A phenylalanine stands on a strand of the target, a bacterial RNA-binding protein, with isoleucines beside it and a proline-rich loop nearby.

Target sequence: MSRHFFIDAYNVIRSSDRLSLGPLDQQREKLLSFVEYVLASGSSRTAATIVFDGKPGRFLPRPRPRIRIIFSVDKDADTILKNLIDDLRYPQTAVVVTNDRAIQKWVRGAKASVLSCKEFLSIKKKTSPAQPSDKIDPMAANTITKDLEKIWLKKK

The starting binder is an 83-residue minibinder: SILSETVSFVQEGDLVVIDVRRIRRRRDGSIVLVYDSPYFTLRDYRRAKRSGRLERFIRRYERYLRRAFGGRESFRDYLERLD

Predicted starting complex, target first:
């Protein structure tokens, strides 16, 4: 049975002095690189979904296999995490990463597993990670920015 | 519902990664940005071809392959040039 990490992104970042250093976009990139490192040490079926509260701003992550990224523009990562777990066919394969005790209790009640942020950040890989190129298609980046502007204008 | 979607691709070593970025409206009306990265491994090309896994990948992601590669024939041609 494959494992899937569901990560409360800012909860993990805030728990780590190393990850919380520097500007927000650097904090986000460090978390993504660490998750990529964790997945490289597991089976090829291991995957992750990372949920960030709030807007992405100008942050443009490169595509990473087996990593889904969700930005909760309305700042409600807890609701997204709970909905993601409720939608699972096999919640026993899910591991939710958070220090929030209310969410941990809810997750265990939903028959999924929990890792604290410290436990998750202590996962080791046998080899040092090699980081892929940070190439991003400029046309794709510009299109997303324009679409967000259109959506925000319609909400007026 | 999906409000906007962009599709491109990148190759990193043996991986072809399809870069899908979606803006979605959730049932409660809130907006989310979803970044998804379907992928195919070139190392397994001949095994995937024999087992039908390549054809299942093409069927599953045909919409994205059309946008990223111009269609299923262009994607197959791309893979054959790399083999």
């Amino acid at each position: 049975m494959s494992r899937h990490f569901f990560i409360d992104a800012y909860n993990v970042i805030r728990s780590s002095d190393r990850l919380s250093l520097g500007p927000l976009d650097q904090q986000r990139e460090k978390l993504l690189s660490f998750v990529e490192y964790v997945l490289a040490s597991g089976s090829s079926r291991t995957a992750a979904t990372i949920v960030f509260d709030g807007k992405p701003g100008r942050f443009l992550p490169r595509p990473r296999p087996r990593i889904r990224i969700i930005f909760s523009v309305d700042k409600d990562a807890d609701t997204i995490l709970k909905n993601l777990i409720d939608d699972l066919r096999y919640p026993q394969t899910a591991v939710v990463v958070t220090n929030d005790r209310a969410i941990q209790k809810w997750v265990r009640g939903a028959k999924a597993s929990v890792l604290s942020c410290k436990e998750f950040l202590s996962i080791k890989k046998k080899t040092s990670p090699a980081q892929p190129s940070d190439k991003i298609d400029p046309m794709a980046a510009n299109t997303i920015t324009k679409d967000l502007e259109k959506i925000w204008l319609k909400k007026k | 519902s999906i409000l906007s979607e962009t599709v491109s691709f990148v190759q990193e070593g043996d991986l072809v990664v399809i870069d899908v970025r979606r803006i979605r409206r959730r049932r409660d009306g809130s907006i989310v940005l979803v970044y998804d990265s379907p992928y195919f491994t070139l190392r397994d090309y001949r095994r995937a071809k024999r087992s039908g896994r390549l054809e299942r990948f093409i069927r599953r992601y045909e919409r994205y392959l059309r946008r990223a590669f111009g269609g299923r024939e262009s994607f197959r041609d791309y893979l054959e040039r790399l083999d």

That phenylalanine is target F71, and the binder's third strand runs alongside it, backbone to backbone. Every binding outcome here is judged from the interface of a predicted structure, so neither structures nor outcomes are measured. Substitutions are always in the binder, and each variant is made from, and compared with, the best design so far.

## Variant 1

Q: Is D19Q+V32P predicted to retain less affinity for the target than the starting design?

A: Yes, far less, with no reliable placement on the target. Binder D19 previously touched target P63, and binder V32 met target I70. Proline lacks a backbone NH and may distort the pairing strand, though neither substitution is tested alone.

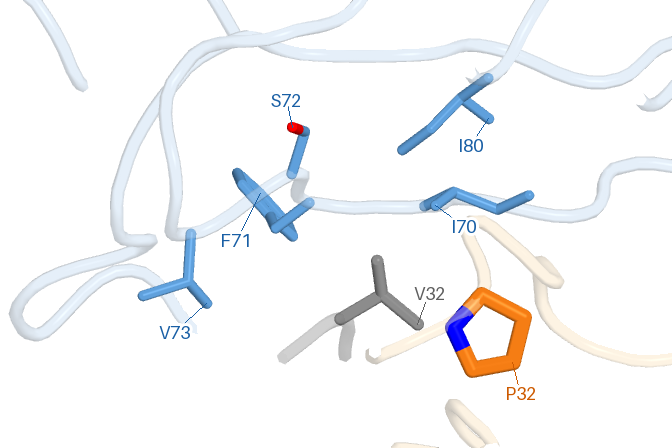
V32P near target I70 and F71, with the old side chain gray, the new one orange and target residues blue. In every panel, a dashed line is a polar contact in that particular model; only those that persist from model to model count as bonds in the text.

## Variant 2

Q: Does L33T disrupt the binder's modelled association with the target?

A: No, association is promoted, and L33T is carried forward. Threonine gives up leucine's side-chain contact with target F71 but keeps the backbone hydrogen bond to it and the contact with target P56. Its branched shape suits a strand, which may help the shifted pose.

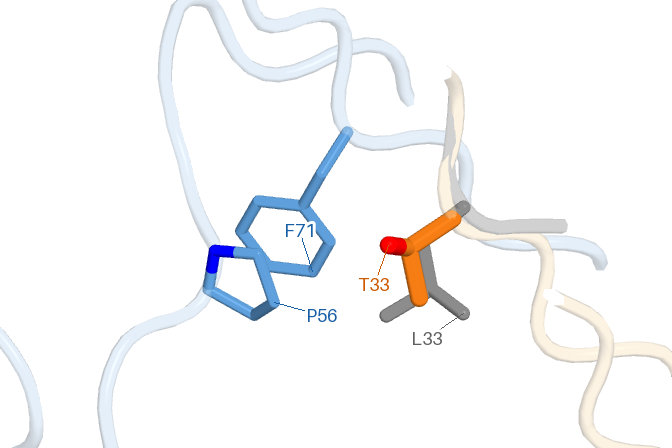
L33T beside target P56 and F71.

## Variant 3

Q: Does T33I reduce how well the binder is expected to hold the target?

A: Yes, the hold is reduced, so threonine stays. Isoleucine keeps threonine's contacts and adds target V73, while binder V32 loses target S72. These exchanges do not clearly explain the decline.

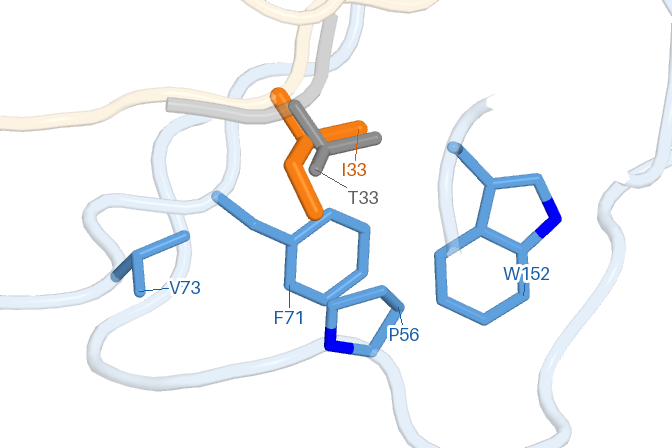
T33I among target P56, F71 and V73.

## Variant 4

Q: Does V17I retain less predicted affinity than the best design so far?

A: No, it holds more, and V17I is kept. Both side chains, on the second strand, rest against target P63 and P65, and the larger one may fit these nonpolar rings more snugly. The pose also shifts, giving binder R27 a salt bridge to target D87.

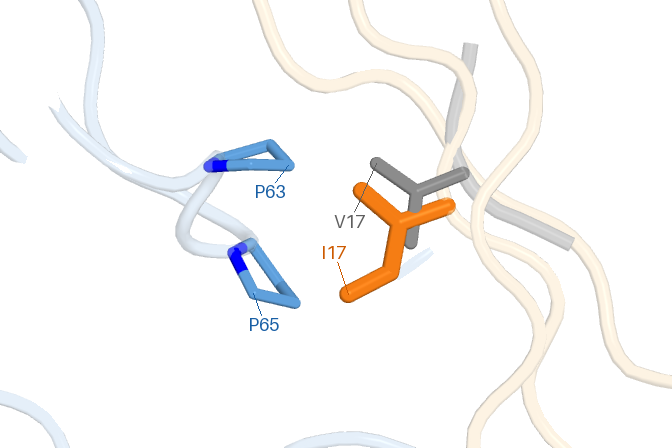
V17I against target P63 and P65.

## Variant 5

Q: Is Y35D predicted to disrupt association?

A: Yes, severely, leaving no trustworthy model of the complex. Binder Y35 lies against target P61, I69 and F71 and forms a backbone hydrogen bond with I69. A short, charged aspartate is probably a poor match for this oily patch.

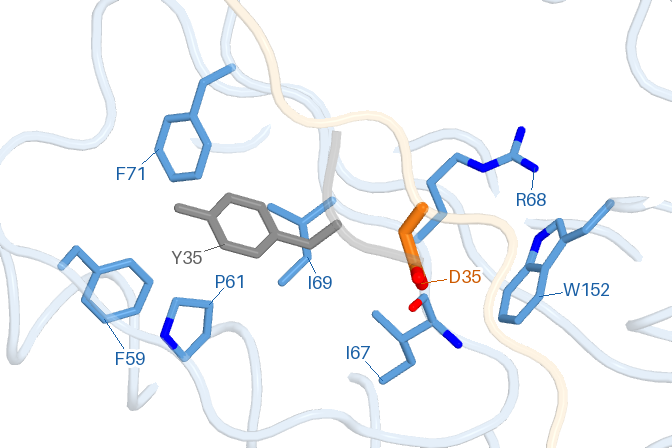
Y35D near target P61, I69 and F71.

## Variant 6

Q: Does Y39T loosen the binder's computed hold?

A: Yes, the hold weakens. On the fourth strand, tyrosine spans target P65 and R66, whereas threonine reaches only P65, suggesting that length matters here. Binder R21 also loses its hydrogen bond to the backbone of target P61.

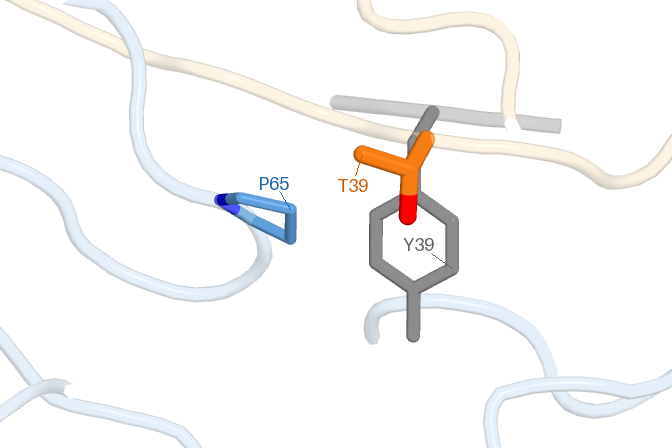
Y39T next to target P65.

## Variant 7

Q: Is V32W expected to retain less affinity?

A: No, it retains about the same, and valine stays. Tryptophan keeps target I70 and S72 and extends to I80 and L84, so there is room for bulk. The loss of binder R27's salt bridge may offset the added contact.

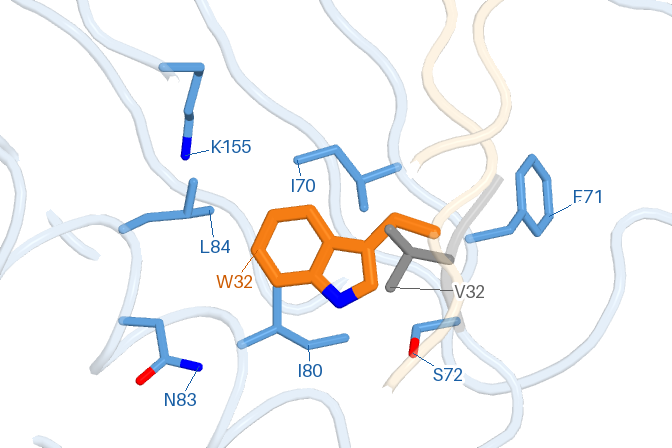
V32W among target I70, S72, I80 and L84.

## Variant 8

Q: Does S30D+D36F disrupt the predicted association?

A: Yes, so badly that the binder cannot be placed with confidence. At opposite ends of the third strand, binder S30 touched target K75 and binder D36 formed a salt bridge with target R68. Phenylalanine cannot supply that charge pairing, a plausible cause, although S30D may contribute.

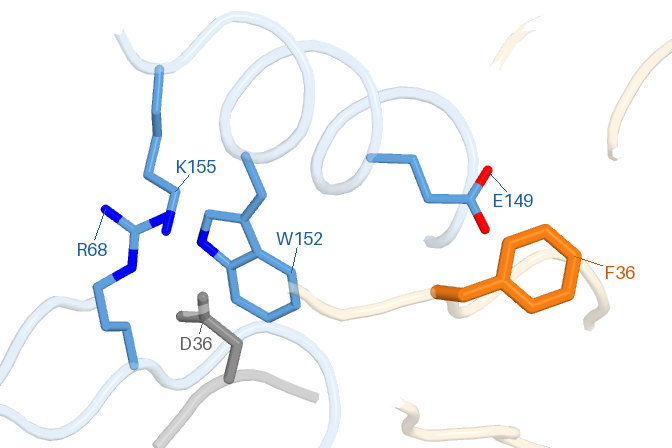
D36F near target R68 and E149.

## Variant 9

Q: Does Y35M reduce the modelled hold on the target?

A: No, the hold is essentially unaffected, and tyrosine is retained. Methionine covers the same target residues, P61, I69 and F71, and preserves the backbone bond. Together with Y35D, this suggests the patch needs nonpolar bulk, with the aromatic ring optional.

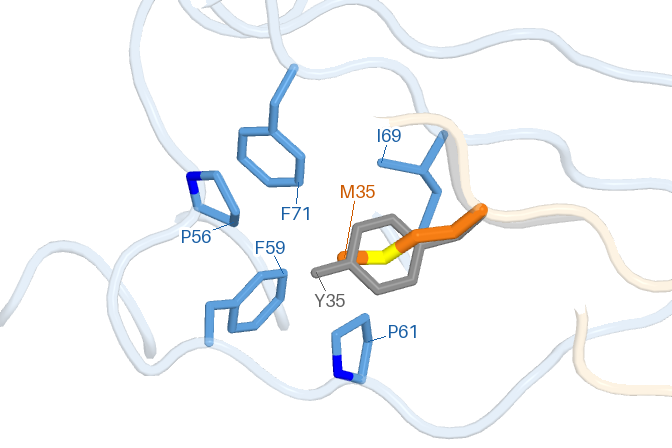
Y35M against target P61, I69 and F71.

## Variant 10

Q: Does R21L+I31H retain less computed affinity?

A: Yes, it retains less. Leucine cannot replace binder R21's hydrogen bond to the backbone of target P61, while histidine, like the isoleucine before it, only grazes target F71 through D74. The missing bond is a likely factor, but the substitutions are not separated.

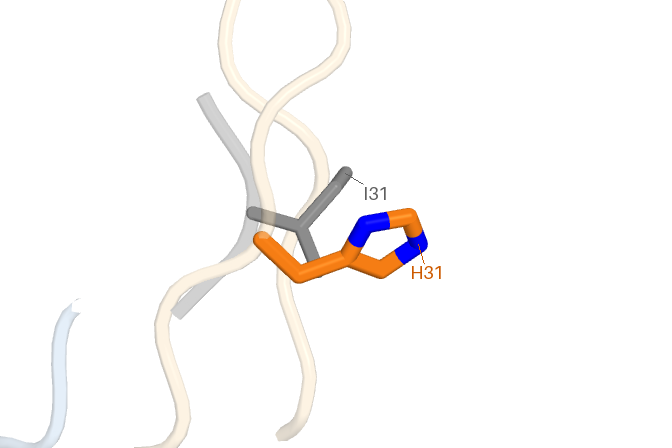
I31H, with no target residue close enough to draw.

## Variant 11

Q: Is R26L+F40A expected to disrupt association?

A: Yes, greatly. Binder R26 only brushed target I80, N83, L84 and D87, and leucine still brushes I80. Position 40 has no lasting target contact before or after. So little changes in these contacts that the cause may lie within the binder's fold.

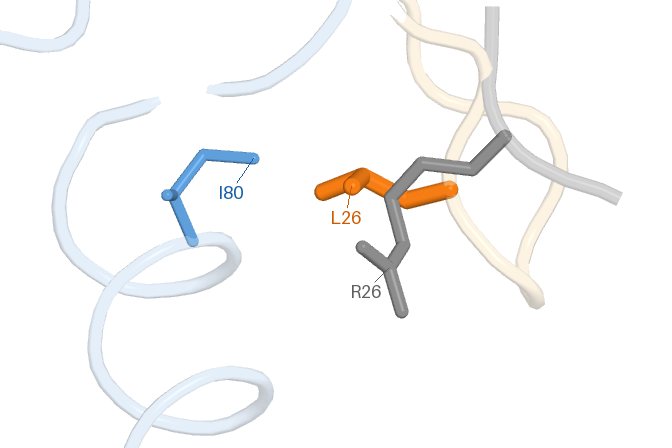
R26L near target I80.

## Variant 12

Q: Does V34F weaken the predicted hold?

A: Yes, the hold is reduced. Valine, in the middle of the pairing strand, touches target R68 and I70, while phenylalanine keeps only R68. Binder V32 also loses target I70 and S72, suggesting that the larger ring pushes the strand out of place.

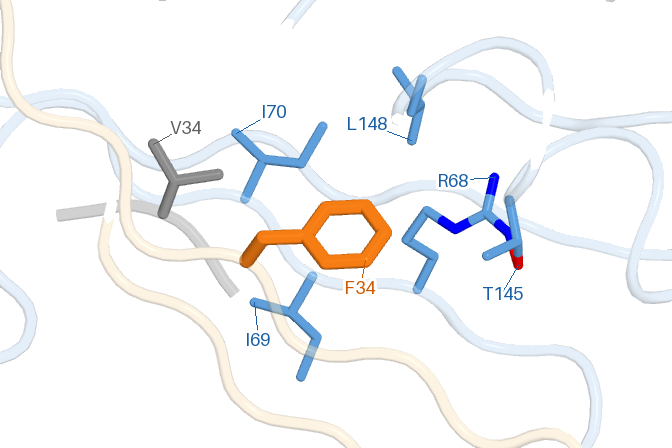
V34F beside target R68 and I70.

## Variant 13

Q: Is R26N+Y39T predicted to retain less affinity?

A: Yes, it retains less, in a different pose. Asparagine gives up binder R26's faint contacts, and threonine again keeps target P65 but loses R66. Y39T was unfavorable alone, so R26N need not be responsible.

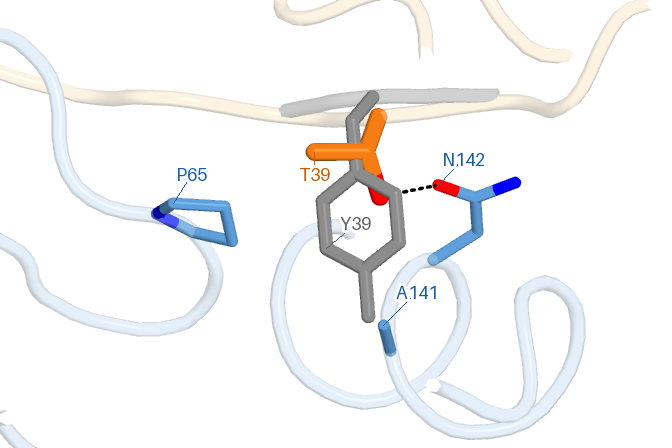
Y39T near target P65, A141 and N142.

## Variant 14

Q: Does F40H disrupt association in the model?

A: Yes, by a wide margin. Neither side chain makes a stable target contact, yet the pose shifts, and binder R21 and R27 lose their hydrogen bond and salt bridge, respectively. Phenylalanine may support the binder's own core in a way the more polar histidine cannot.

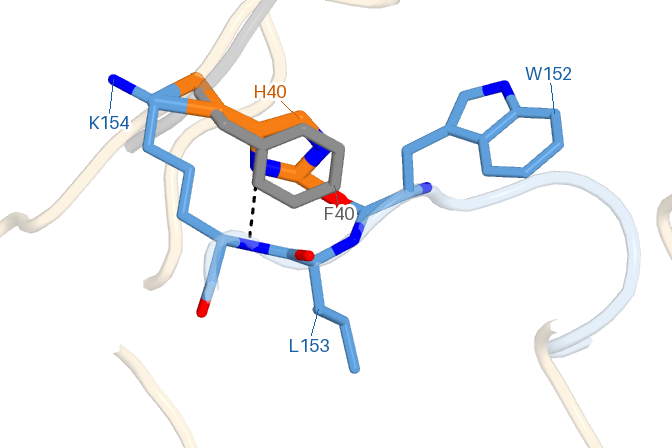
F40H with target W152, L153 and K154.

## Variant 15

Q: Is Y35P expected to reduce the binder's hold?

A: Yes, drastically, and no dependable pose emerges. Proline cannot donate a backbone hydrogen bond, so it probably breaks the pairing with target I69. It also offers little to cover target P61 and F71, which tyrosine and methionine both reach.

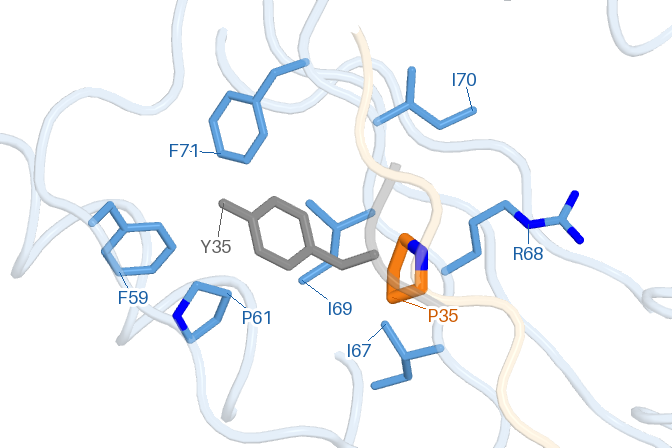
Y35P near target P61, I69 and F71.

## Variant 16

Q: Does T33I+R63Y retain less predicted affinity?

A: No, it holds more, and both substitutions are carried forward. In a different pose, isoleucine adds contacts with target P56 and V73 and keeps the backbone bond to F71. Binder position 63, in the second helix, has no steady target contact either way. T33I alone was unfavorable before V17I arrived, so the gain may reflect R63Y, the new background or their combination.

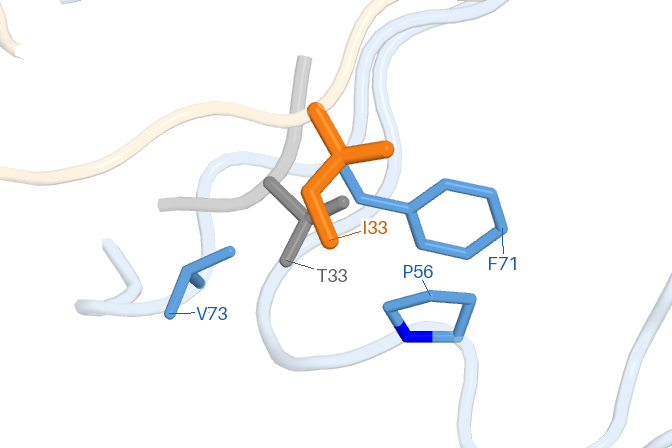
T33I against target P56, F71 and V73.

## Variant 17

Q: Does Q11R+R26L disrupt the computed association?

A: No, association is about the same, and neither is kept. Binder position 11 makes no persistent target contact, while position 26 trades target I80 for W152. This tolerance points toward F40A as the problem in R26L+F40A, although the background differs.

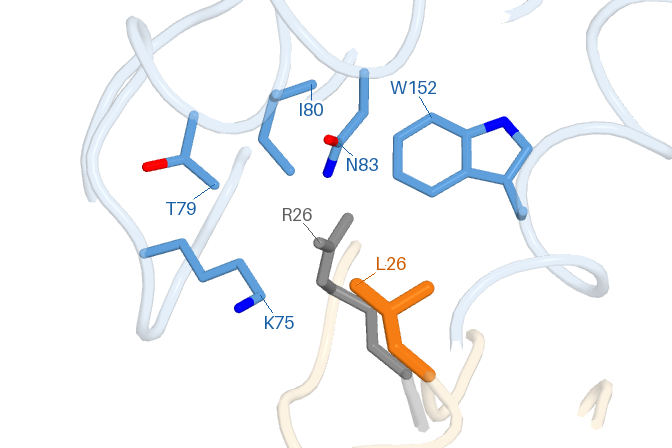
R26L near target I80 and W152.

## Variant 18

Q: Does S4E reduce the predicted hold?

A: No, the hold is much the same, so serine stays. Binder S4, on the first strand, bonded to target D147 in the starting design but has no regular target contact now. Glutamate has none either, which probably explains why its charge is tolerated.

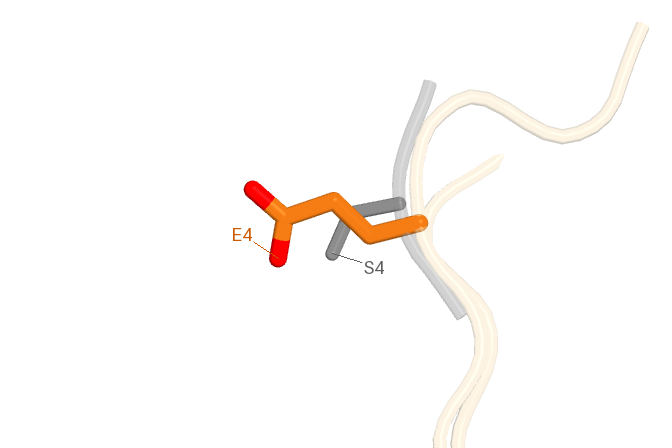
S4E, with no target residue near enough to show.

## Variant 19

Q: Is R27D expected to retain less affinity?

A: No, it retains about the same, and arginine stays. Binder R27, in a loop, leans on target K155, whereas aspartate only skims K155 and K156. Binder Y64 gains a hydrogen bond to target E149, but overall, reversing the loop's charge brings no clear benefit.

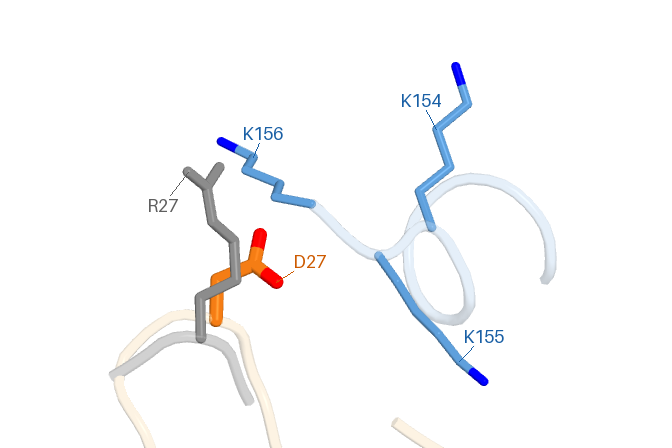
R27D near target K155 and K156.

## The resulting design

The best design overall is variant 16, which differs from the start by V17I+L33I+R63Y. It is predicted to bind far better than the starting design, with a confidently modelled interface.

Its sequence is: SILSETVSFVQEGDLVIIDVRRIRRRRDGSIVIVYDSPYFTLRDYRRAKRSGRLERFIRRYEYYLRRAFGGRESFRDYLERLD

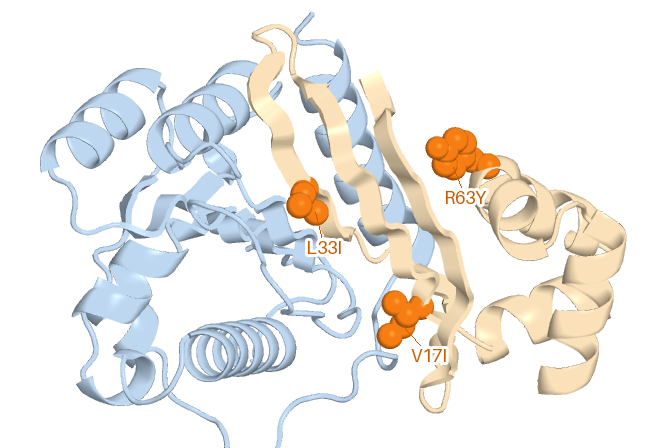
The whole final complex, with the target pale blue, the binder pale orange and side chains that differ from the start as orange spheres.

## What this target wants

Above all, the predictions favor an unbroken binder strand, with the backbones of positions 33 and 35 bonded to target F71 and I69. Binder position 35 needs a sizeable nonpolar side chain, such as tyrosine or methionine, over target P61, I69 and F71. Position 34 prefers compact valine, while 32 accepts valine or tryptophan. At 33, threonine or isoleucine is favored depending on the rest of the design.

Along the target's proline-rich loop, the predictions favor binder I17 against P63 and P65, and binder Y39 across P65 and R66. Binder R21, bonded to the backbone of target P61, and binder D36, paired with target R68, also seem worth keeping, though each was replaced only alongside another substitution. Binder F40 appears to support the interface indirectly, whereas positions 4, 11, 26 and 27 tolerate the changes tried in the final background.

The predictions argue against proline in the pairing strand, aspartate at binder position 35, phenylalanine at 34, a short side chain at 39 and the loss of phenylalanine at 40.